The target is subunit IIA of a PTS lactose/cellobiose transporter from Holdemania. Its binding site is a mostly helical surface with an adjoining loop, mixing hydrophobic side chains with polar and charged ones.

Target sequence: MTAEQLEEICFQIITYAGEARSCFIEALRHAKDADKTKARALLAEGNQHLIEAEKVHMQLIQREANDEPVEIKMILMHAEDLMMSADTIHILIEELIPLL

Starting binder, a 121-residue nanobody: EVQLLESGGGLVQPGGSLRLSCAASGFISIDDILSWVRQAPGKGPEWVSGITVYRGRIYYADSVKGRFTISRDNSKNTLYLQMNSLRAEDTAVYYCARLHRRPSEKEGNYRGQGTLVTVSS

This is the structural model for those sequences.
């Protein structure tokens, strides 16, 4: 894997994870305003962005499992942190909305 | 401590089928990916398939797509690999593995002892 290929994967993860996070935060805002229909639609949209991030990230998991490790760079750590953050936010928002 | 115990390997003819099982015990994080990794004699490991613990999303290597099916029993911490249309090149030791979702931090990766699958006439 070239450095350019790794950077492209990381940017894709950052983009999808950022979009997912924005959807989840917006879903909470609509739920607070009693618009749970819009909130659930935004949860579903955000989850689709998370699925795309996970698909792209799985390429790196496969390489590690094949003993073809990727170079650890700050952009990779950032991409993984953002994806994990978006996933955690998703879990929390799913639990919070029914309580509102 | 995580323990992974594979079973179901054996000798099978080309075109045959085999089902592998992996009993997992110990702590499995919602962030883990339960996987099958195989290693043919004299070759490096090859990731075959995985399923994410929390969401249940399933992924396959291109070499096995359409022939292998991964599944998990939600109630029993048991991972399965159904292998159909087996070929000589599928001959390998098959390991059940717990992989970390973060390649940059792979300290939590574990795999079992493996189970041998031999595809031969």
């Amino acid at each position: 894997m070239t450095a350019e290929q790794l950077e492209e994967i990381c940017f894709q993860i950052i983009t999808y994870a950022g979009e997912a996070r924005s959807c989840f935060i917006e879903a909470l805002r609509h739920a607070k305003d009693a618009d749970k229909t819009k909130a659930r639609a935004l949860l579903a949209e955000g989850n689709q962005h998370l699925i795309e991030a996970e698909k792209v990230h799985m390429q790196l998991i496969q390489r590690e499992a094949n003993d073809e490790p990727v170079e650890i760079k700050m952009i990779l750590m950032h991409a993984e942190d953002l994806m994990m953050s978006a996933d955690t936010i998703h879990i929390l928002i799913e639990e919070l909305i029914p309580l509102l | 401590e995580v323990q992974l115990l594979e079973s179901g390997g054996g000798l099978v003819q080309p075109g045959g089928s085999l089902r592998l099982s992996c009993a997992a015990s110990g702590f499995i994080s919602i962030d883990d990916i339960l996987s099958w990794v195989r290693q043919a004699p004299g070759k490096g490991p090859e990731w075959v398939s995985g399923i994410t613990v929390y969401r249940g999303r399933i992924y396959y290597a291109d070499s096995v797509k359409g022939r292998f099916t991964i599944s998990r029993d939600n109630s029993k911490n048991t991972l399965y690999l159904q292998m159909n249309s087996l070929r000589a090149e599928d001959t390998a030791v098959y390991y059940c593995a717990r992989l970390h979702r973060r390649p940059s931090e792979k300290e939590g990766n574990y795999r079992g002892q493996g189970t041998l699958v031999t595809v031969s006439s």

All structures here are computed models, and all binding outcomes are predictions drawn from them rather than measurements. Residues are numbered sequentially along each chain, without an antibody numbering scheme. Each trial edits the incumbent, the best binder so far, and is compared with it.

## Trial 1

Would the Arg57→Lys variant, edited in CDR2, be a stronger or a weaker candidate for binding?

Result: Weaker, by prediction. Arginine hydrogen-bonds to target Asn47, rests against Ile51 and forms a salt bridge with Glu54. Lysine pairs with target Glu54 and Asp87 but gives up the other two partners, suggesting that positive charge alone is not enough here.

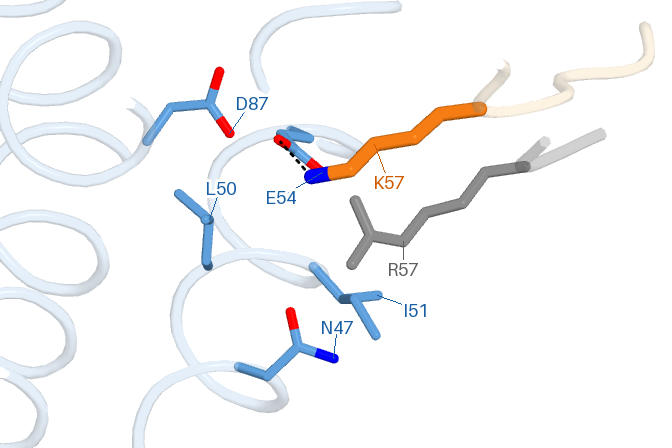
Arg57→Lys, with the old side chain gray, the new one orange and target residues, including Asn47, Ile51 and Glu54, blue. These views use one predicted model apiece and draw its polar contacts as dashes; the description keeps to bonds found in a majority of the models.

## Trial 2

What is Lys106→Arg, in CDR3, likely to do to binding?

Result: It is predicted to enhance it. Both side chains form a salt bridge with target Glu64, but arginine also hydrogen-bonds to the target's Val70 backbone and lies against Ile72. Its broader guanidinium group plausibly lets it engage helix and loop together. This variant becomes the incumbent.

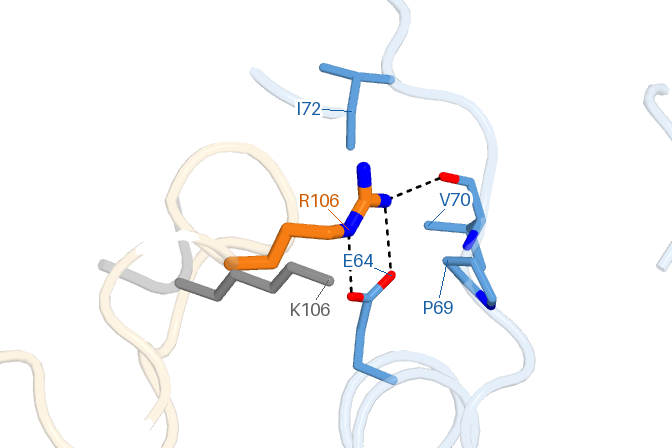
Lys106→Arg beside target Glu64, Val70 and Ile72.

## Trial 3

Does Tyr59→Ile, in CDR2, raise binding?

Result: It doesn't; predicted binding falls sharply. Tyrosine hydrogen-bonds to target Glu54 and packs against Lys55 and Met58. Isoleucine, shorter and without a hydroxyl, keeps only Met58. Losing that bond and packing with no local replacement probably contributes.

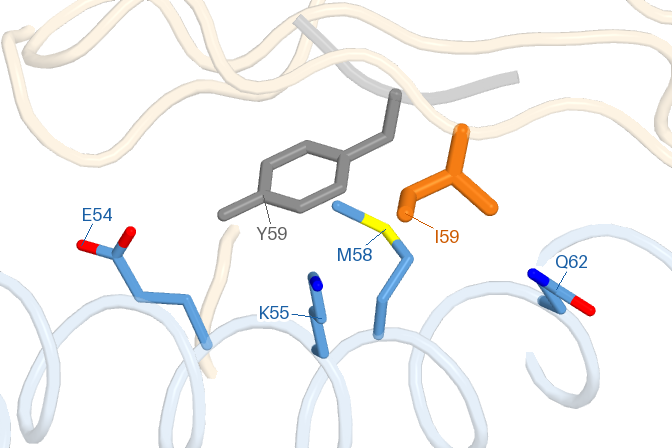
Tyr59→Ile beside target Glu54, Lys55 and Met58.

## Trial 4

Does the Arg101→Ala variant, edited in CDR3, hold the target more tightly?

Result: Seemingly not; its modelled grip loosens. Arginine makes a backbone hydrogen bond to target His57, lies against Met84 and pairs with Asp87. Alanine merely grazes target His57 and Ile61, so reach and charge both appear useful.

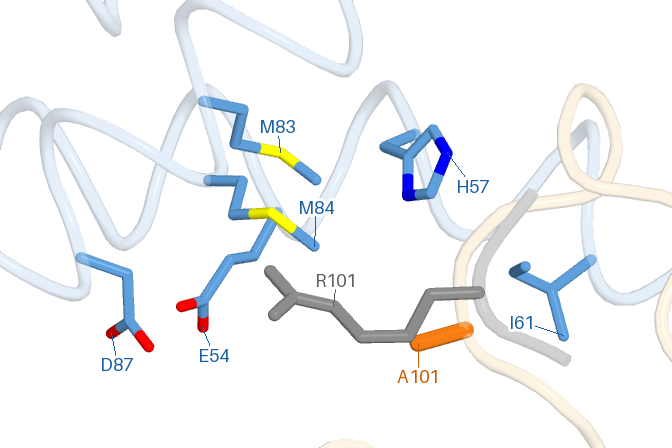
Arg101→Ala beside target His57, Met84 and Asp87.

## Trial 5

What is the likely effect of Ser104→Asp, in CDR3?

Result: No real change in predicted binding. Serine touches target Ile72, whereas aspartate finds no lasting partner. Binder Pro103 picks up contact with Ile72, which may cover the loss. The incumbent keeps serine.

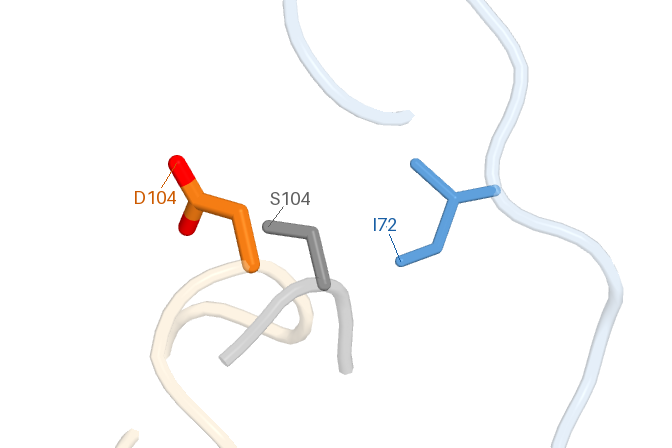
Ser104→Asp beside target Ile72.

## Trial 6

What impact does Arg55→Phe, in CDR2, have on binding strength?

Result: Computed strength is essentially unaffected. Arginine's hydrogen bond to target His90 and salt bridge with Glu94 disappear, while the ring packs against His90 and Ile91. Nonpolar contact may offset the polar losses. The edit is not kept.

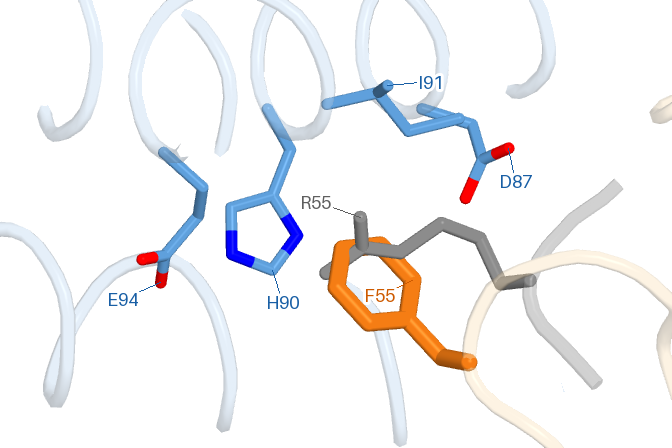
Arg55→Phe beside target His90, Ile91 and Glu94.

## Trial 7

Would Asp31→Glu, Arg57→Tyr and Arg102→Gly, one in each CDR, make a stronger or a weaker candidate?

Result: Much weaker, by prediction. Gly102 lacks arginine's salt bridge with target Asp81 and its packing against Glu80 and Met84. Binder Tyr57 cannot form a salt bridge with target Glu54, while binder Glu31 gains packing against target Met84. The lost charge pairs are plausible causes, though this trial cannot separate the edits.

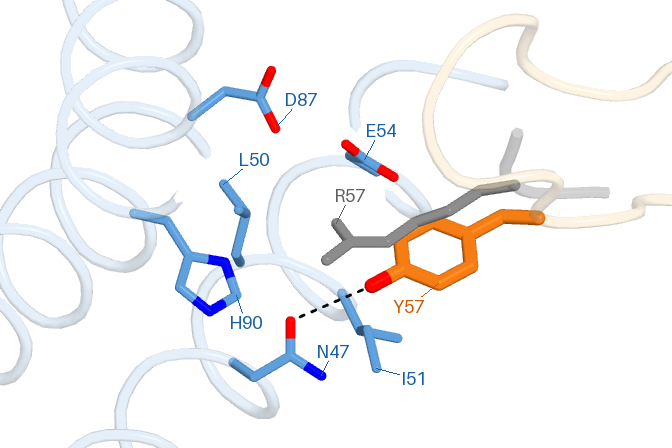
Arg57→Tyr beside target Asn47, Ile51 and Glu54.

## Trial 8

What is Arg101→Leu likely to do to binding?

Result: It is expected to diminish it. Leucine preserves the backbone hydrogen bond to target His57 but loses Met84 and Asp87. Binder Arg55 takes up a salt bridge with Asp87, apparently without making up the difference.

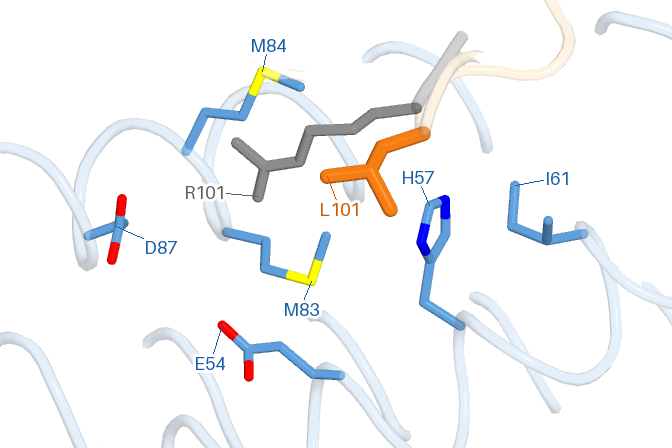
Arg101→Leu beside target His57, Met84 and Asp87.

## Trial 9

Do Arg55→Asp, Arg102→Leu and Arg106→Tyr together raise binding?

Result: They don't; predicted binding drops steeply. The incumbent's three arginines pair with target Glu94, Asp81 and Glu64, respectively. The variant cannot be placed reliably on the target, so its contacts are unknown. Removing positive charges and adding a negative one probably suits this acidic surface poorly.

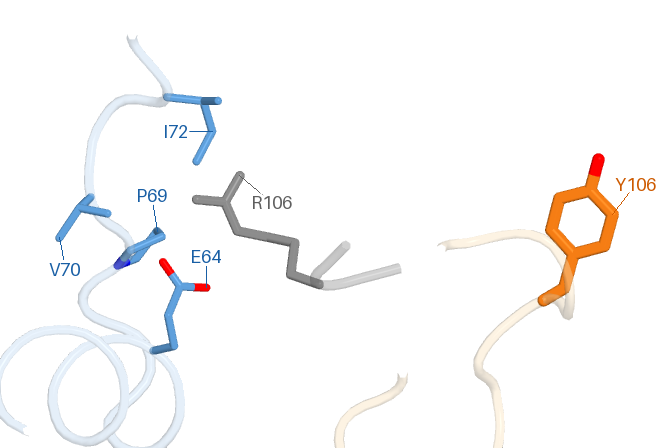
Arg106→Tyr near target Glu64, Val70 and Ile72, with the variant laid onto the incumbent's pose.

## Trial 10

Does a variant with Tyr59→Arg, Arg101→Gln and Pro103→Arg hold on more tightly?

Result: Seemingly not; its modelled grip loosens greatly. The binder also adopts a different pose. Position 59 leaves target Glu54, Lys55 and Met58 for a patch around Glu7 and Phe11. Gln101 meets target His78 instead of His57, Met84 and Asp87, and Arg103 loses proline's contacts with target Glu64 and Val70. No single edit can be blamed.

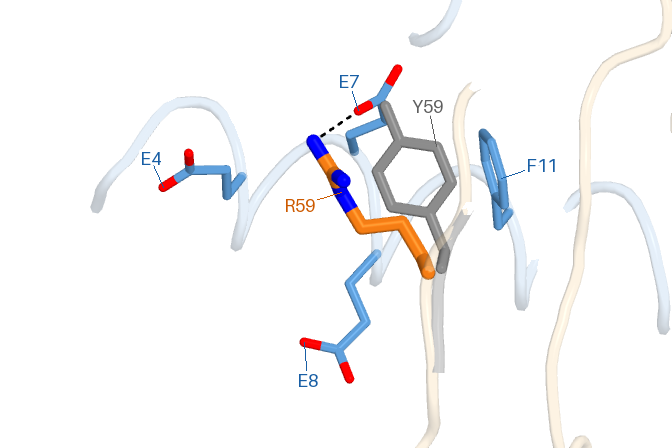
Tyr59→Arg near target Glu4, Glu7, Glu8 and Phe11, with the old binder laid onto the new pose.

## Trial 11

What is the likely effect of Arg57→Tyr alone?

Result: A loss in predicted binding. Tyrosine retains the packing and the hydrogen bond to target Asn47, but target Glu54 loses both this salt bridge and its bond to binder Tyr59. A new bridge from binder Arg101 seems not to compensate. The larger loss in trial 7 suggests that one or both accompanying edits add harm there.

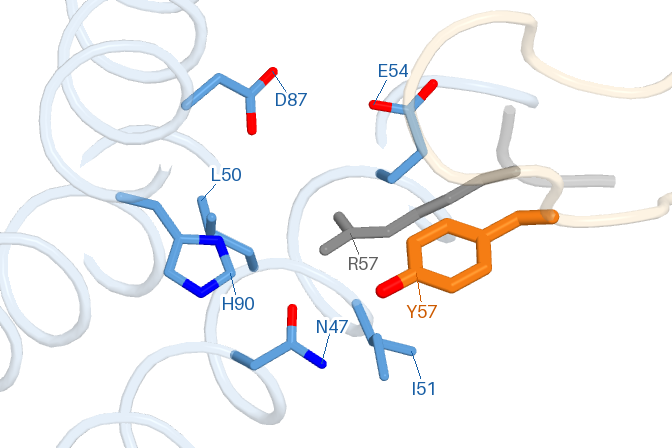
Arg57→Tyr beside target Asn47, Ile51 and Glu54.

## Trial 12

How does Arg101→Tyr affect binding strength?

Result: Computed strength decreases. The ring lies against target His57, Met83 and Met84, but the backbone hydrogen bond and the Asp87 salt bridge are gone. Small, aliphatic and aromatic replacements all fall short, which points to arginine's charge as the missing ingredient.

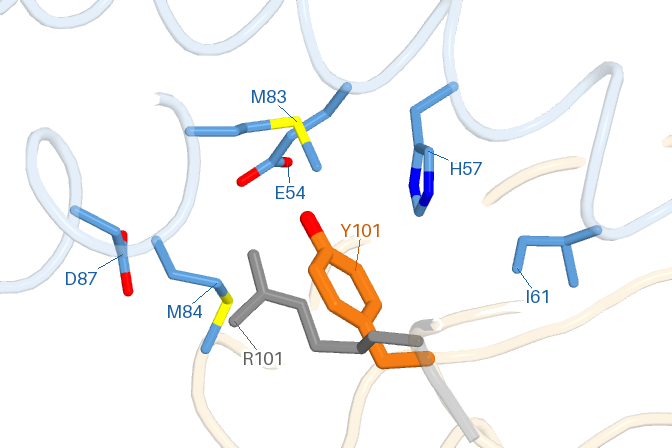
Arg101→Tyr beside target His57, Met83, Met84 and Asp87.

## Trial 13

Would Asp31→Asn, Arg57→Tyr and Arg106→Lys make a stronger or a weaker candidate?

Result: Weaker, the prediction says. Position 31 only brushes target Met84, before and after. Tyr57 again forfeits the salt bridge to target Glu54, and Lys106 gives up target Val70 and Ile72. Each of these two residues fares worse than arginine in single-edit comparisons, so both probably contribute.

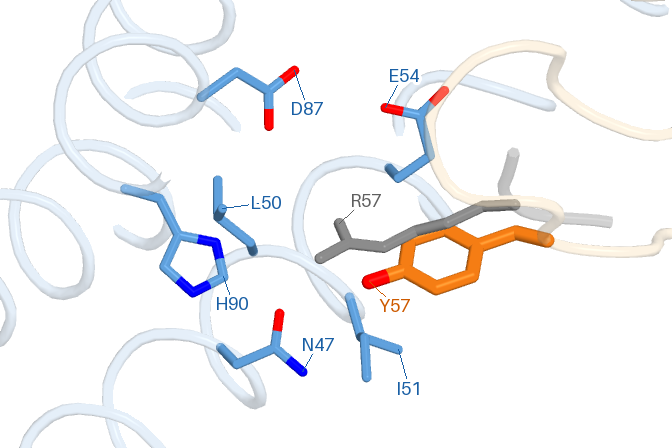
Arg57→Tyr beside target Asn47, Ile51 and Glu54.

## Trial 14

What is Tyr54→Ile, in CDR2, likely to do to binding?

Result: It is predicted to enhance it. Isoleucine keeps tyrosine's packing against target Asp87 and Ile91 but drops its contacts with Thr88, hydrogen bonds included. The contacts do not explain the gain. Ile54 joins Arg106 in the new incumbent.

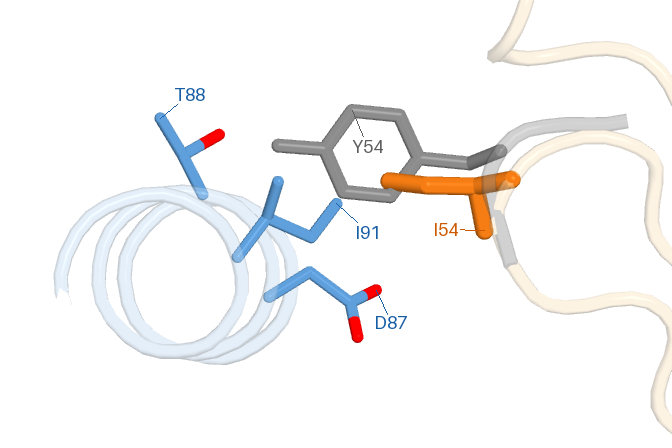
Tyr54→Ile beside target Asp87, Thr88 and Ile91.

## Trial 15

Do Asp31→Val in CDR1, with Leu99→Thr and Arg102→Lys in CDR3, raise binding?

Result: They don't; predicted binding is far lower. Val31 gains packing against target Met84, position 99 stays marginal, and Lys102 keeps target Asp81 and Met84 while losing Glu80. Binder Trp47 and Pro103 also shed contacts, hinting at a wider disturbance that cannot be assigned to one edit.

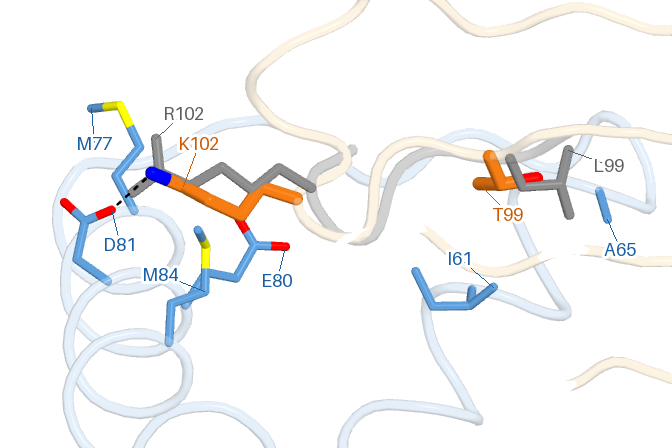
Arg102→Lys and Leu99→Thr with target Ile61, Glu80, Asp81 and Met84.

## Trial 16

Does a variant with Arg55→Tyr, Leu99→Val and Arg101→Ser hold on more tightly?

Result: Seemingly not; its modelled grip is much looser. Tyr55 still hydrogen-bonds to target His90, and Val99, like leucine, hardly reaches the target. Ser101 keeps the backbone bond to target His57 but loses the Asp87 salt bridge. That fits the other losses at 101, although its share here is unknown.

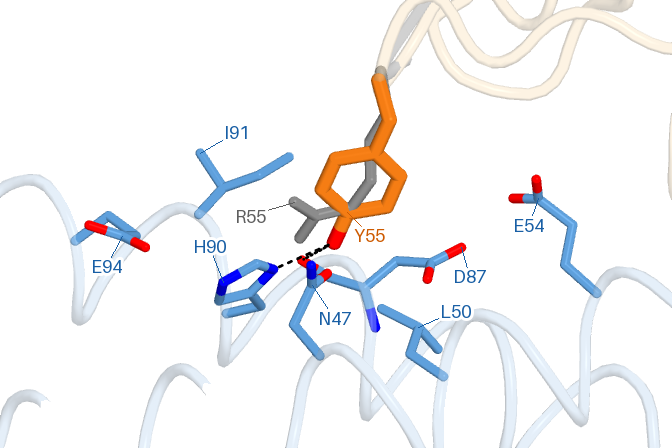
Arg55→Tyr beside target Leu50, His90 and Ile91.

## Trial 17

What is the likely effect of Arg55→Gly, Arg57→Trp and Pro103→Ser?

Result: A loss in predicted binding. Gly55 relinquishes target His90 and Ile91, and Trp57 rests against target Asn47 and Ile51 without arginine's polar bonds. Ser103 exchanges proline's packing for hydrogen bonds to target Glu80. Together, the losses seem to outweigh the new bonds.

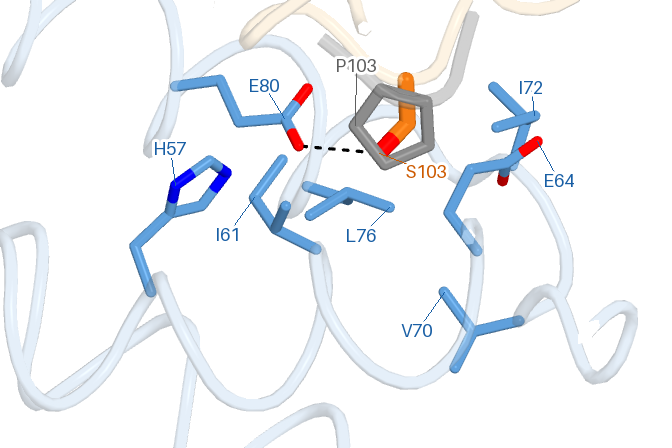
Pro103→Ser beside target Ile61, Glu64, Val70 and Glu80.

## Trial 18

What impact do Asp32→Tyr, Arg57→Thr and Tyr59→Lys have on binding strength?

Result: Computed strength increases. Thr57 leaves target Asn47 and Ile51, hydrogen-bonds to Glu54 and packs against Lys55 and Met58, much as binder Tyr59 does in the incumbent. Lys59 keeps target Met58, touches Gln59 and hydrogen-bonds to Gln62. Unedited binder Thr52 also gains a bond to target Glu54, while position 32, in CDR1, has no stable contact either way.

The CDR2 residues appear to redistribute their jobs, although no edit can be credited alone. All three are carried forward.

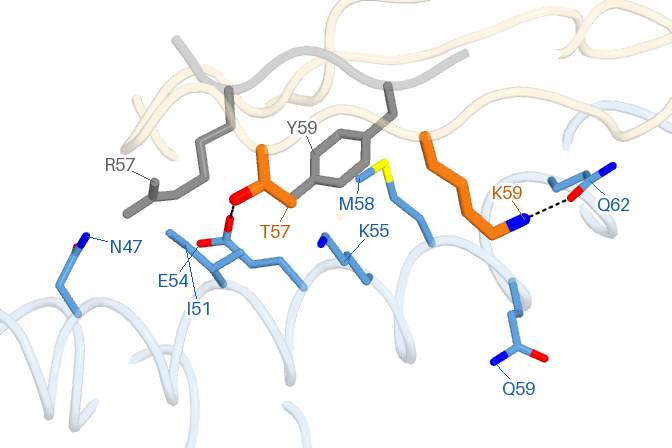
Arg57→Thr and Tyr59→Lys beside target Glu54, Met58 and Gln62.

## What this target wants

The best design comes from trial 18 and is predicted to bind far better than the start. It carries Asp32→Tyr, Tyr54→Ile, Arg57→Thr, Tyr59→Lys and Lys106→Arg.

Final sequence: EVQLLESGGGLVQPGGSLRLSCAASGFISIDYILSWVRQAPGKGPEWVSGITVIRGTIKYADSVKGRFTISRDNSKNTLYLQMNSLRAEDTAVYYCARLHRRPSEREGNYRGQGTLVTVSS

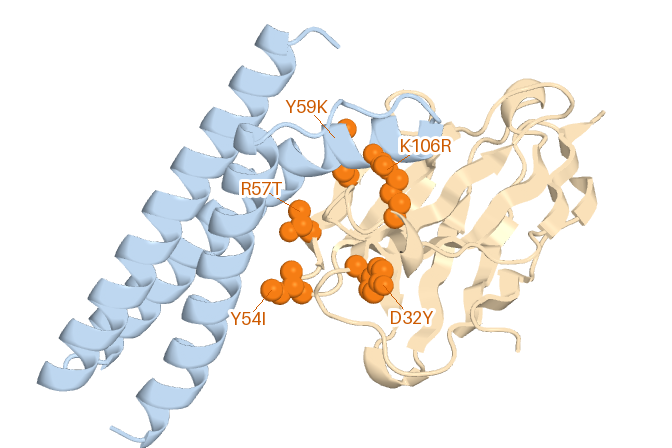
The whole final complex, with the target pale blue, the binder pale orange and side chains that differ from the start as orange spheres.

The predictions favor CDR3 arginines facing the target's acids: binder Arg101 with Asp87, Arg102 with Asp81 and Arg106 with Glu64. Single edits support this at 101 and 106, while the evidence at 102 comes only from combinations.

In CDR2, they favor isoleucine over tyrosine at 54, and polar side chains that bond to target Glu54. Binder Arg57 with Tyr59 supplies those bonds, as do Thr52 and Thr57 in the best design. There, binder Lys59 reaches target Gln62, and Arg55 covers target Asn47, Ile51 and Glu54. Binder Ile33, Pro45 and Trp47 supply packing along the target from Met58 to Asp67, though no trial tests them. Binder Pro103 packs near the target's loop.

The predictions tolerate Phe55 or Asp104 in the background tested. They argue against neutral side chains at 101, stripping several arginines at once, or removing CDR2's bonds to target Glu54 without a nearby replacement.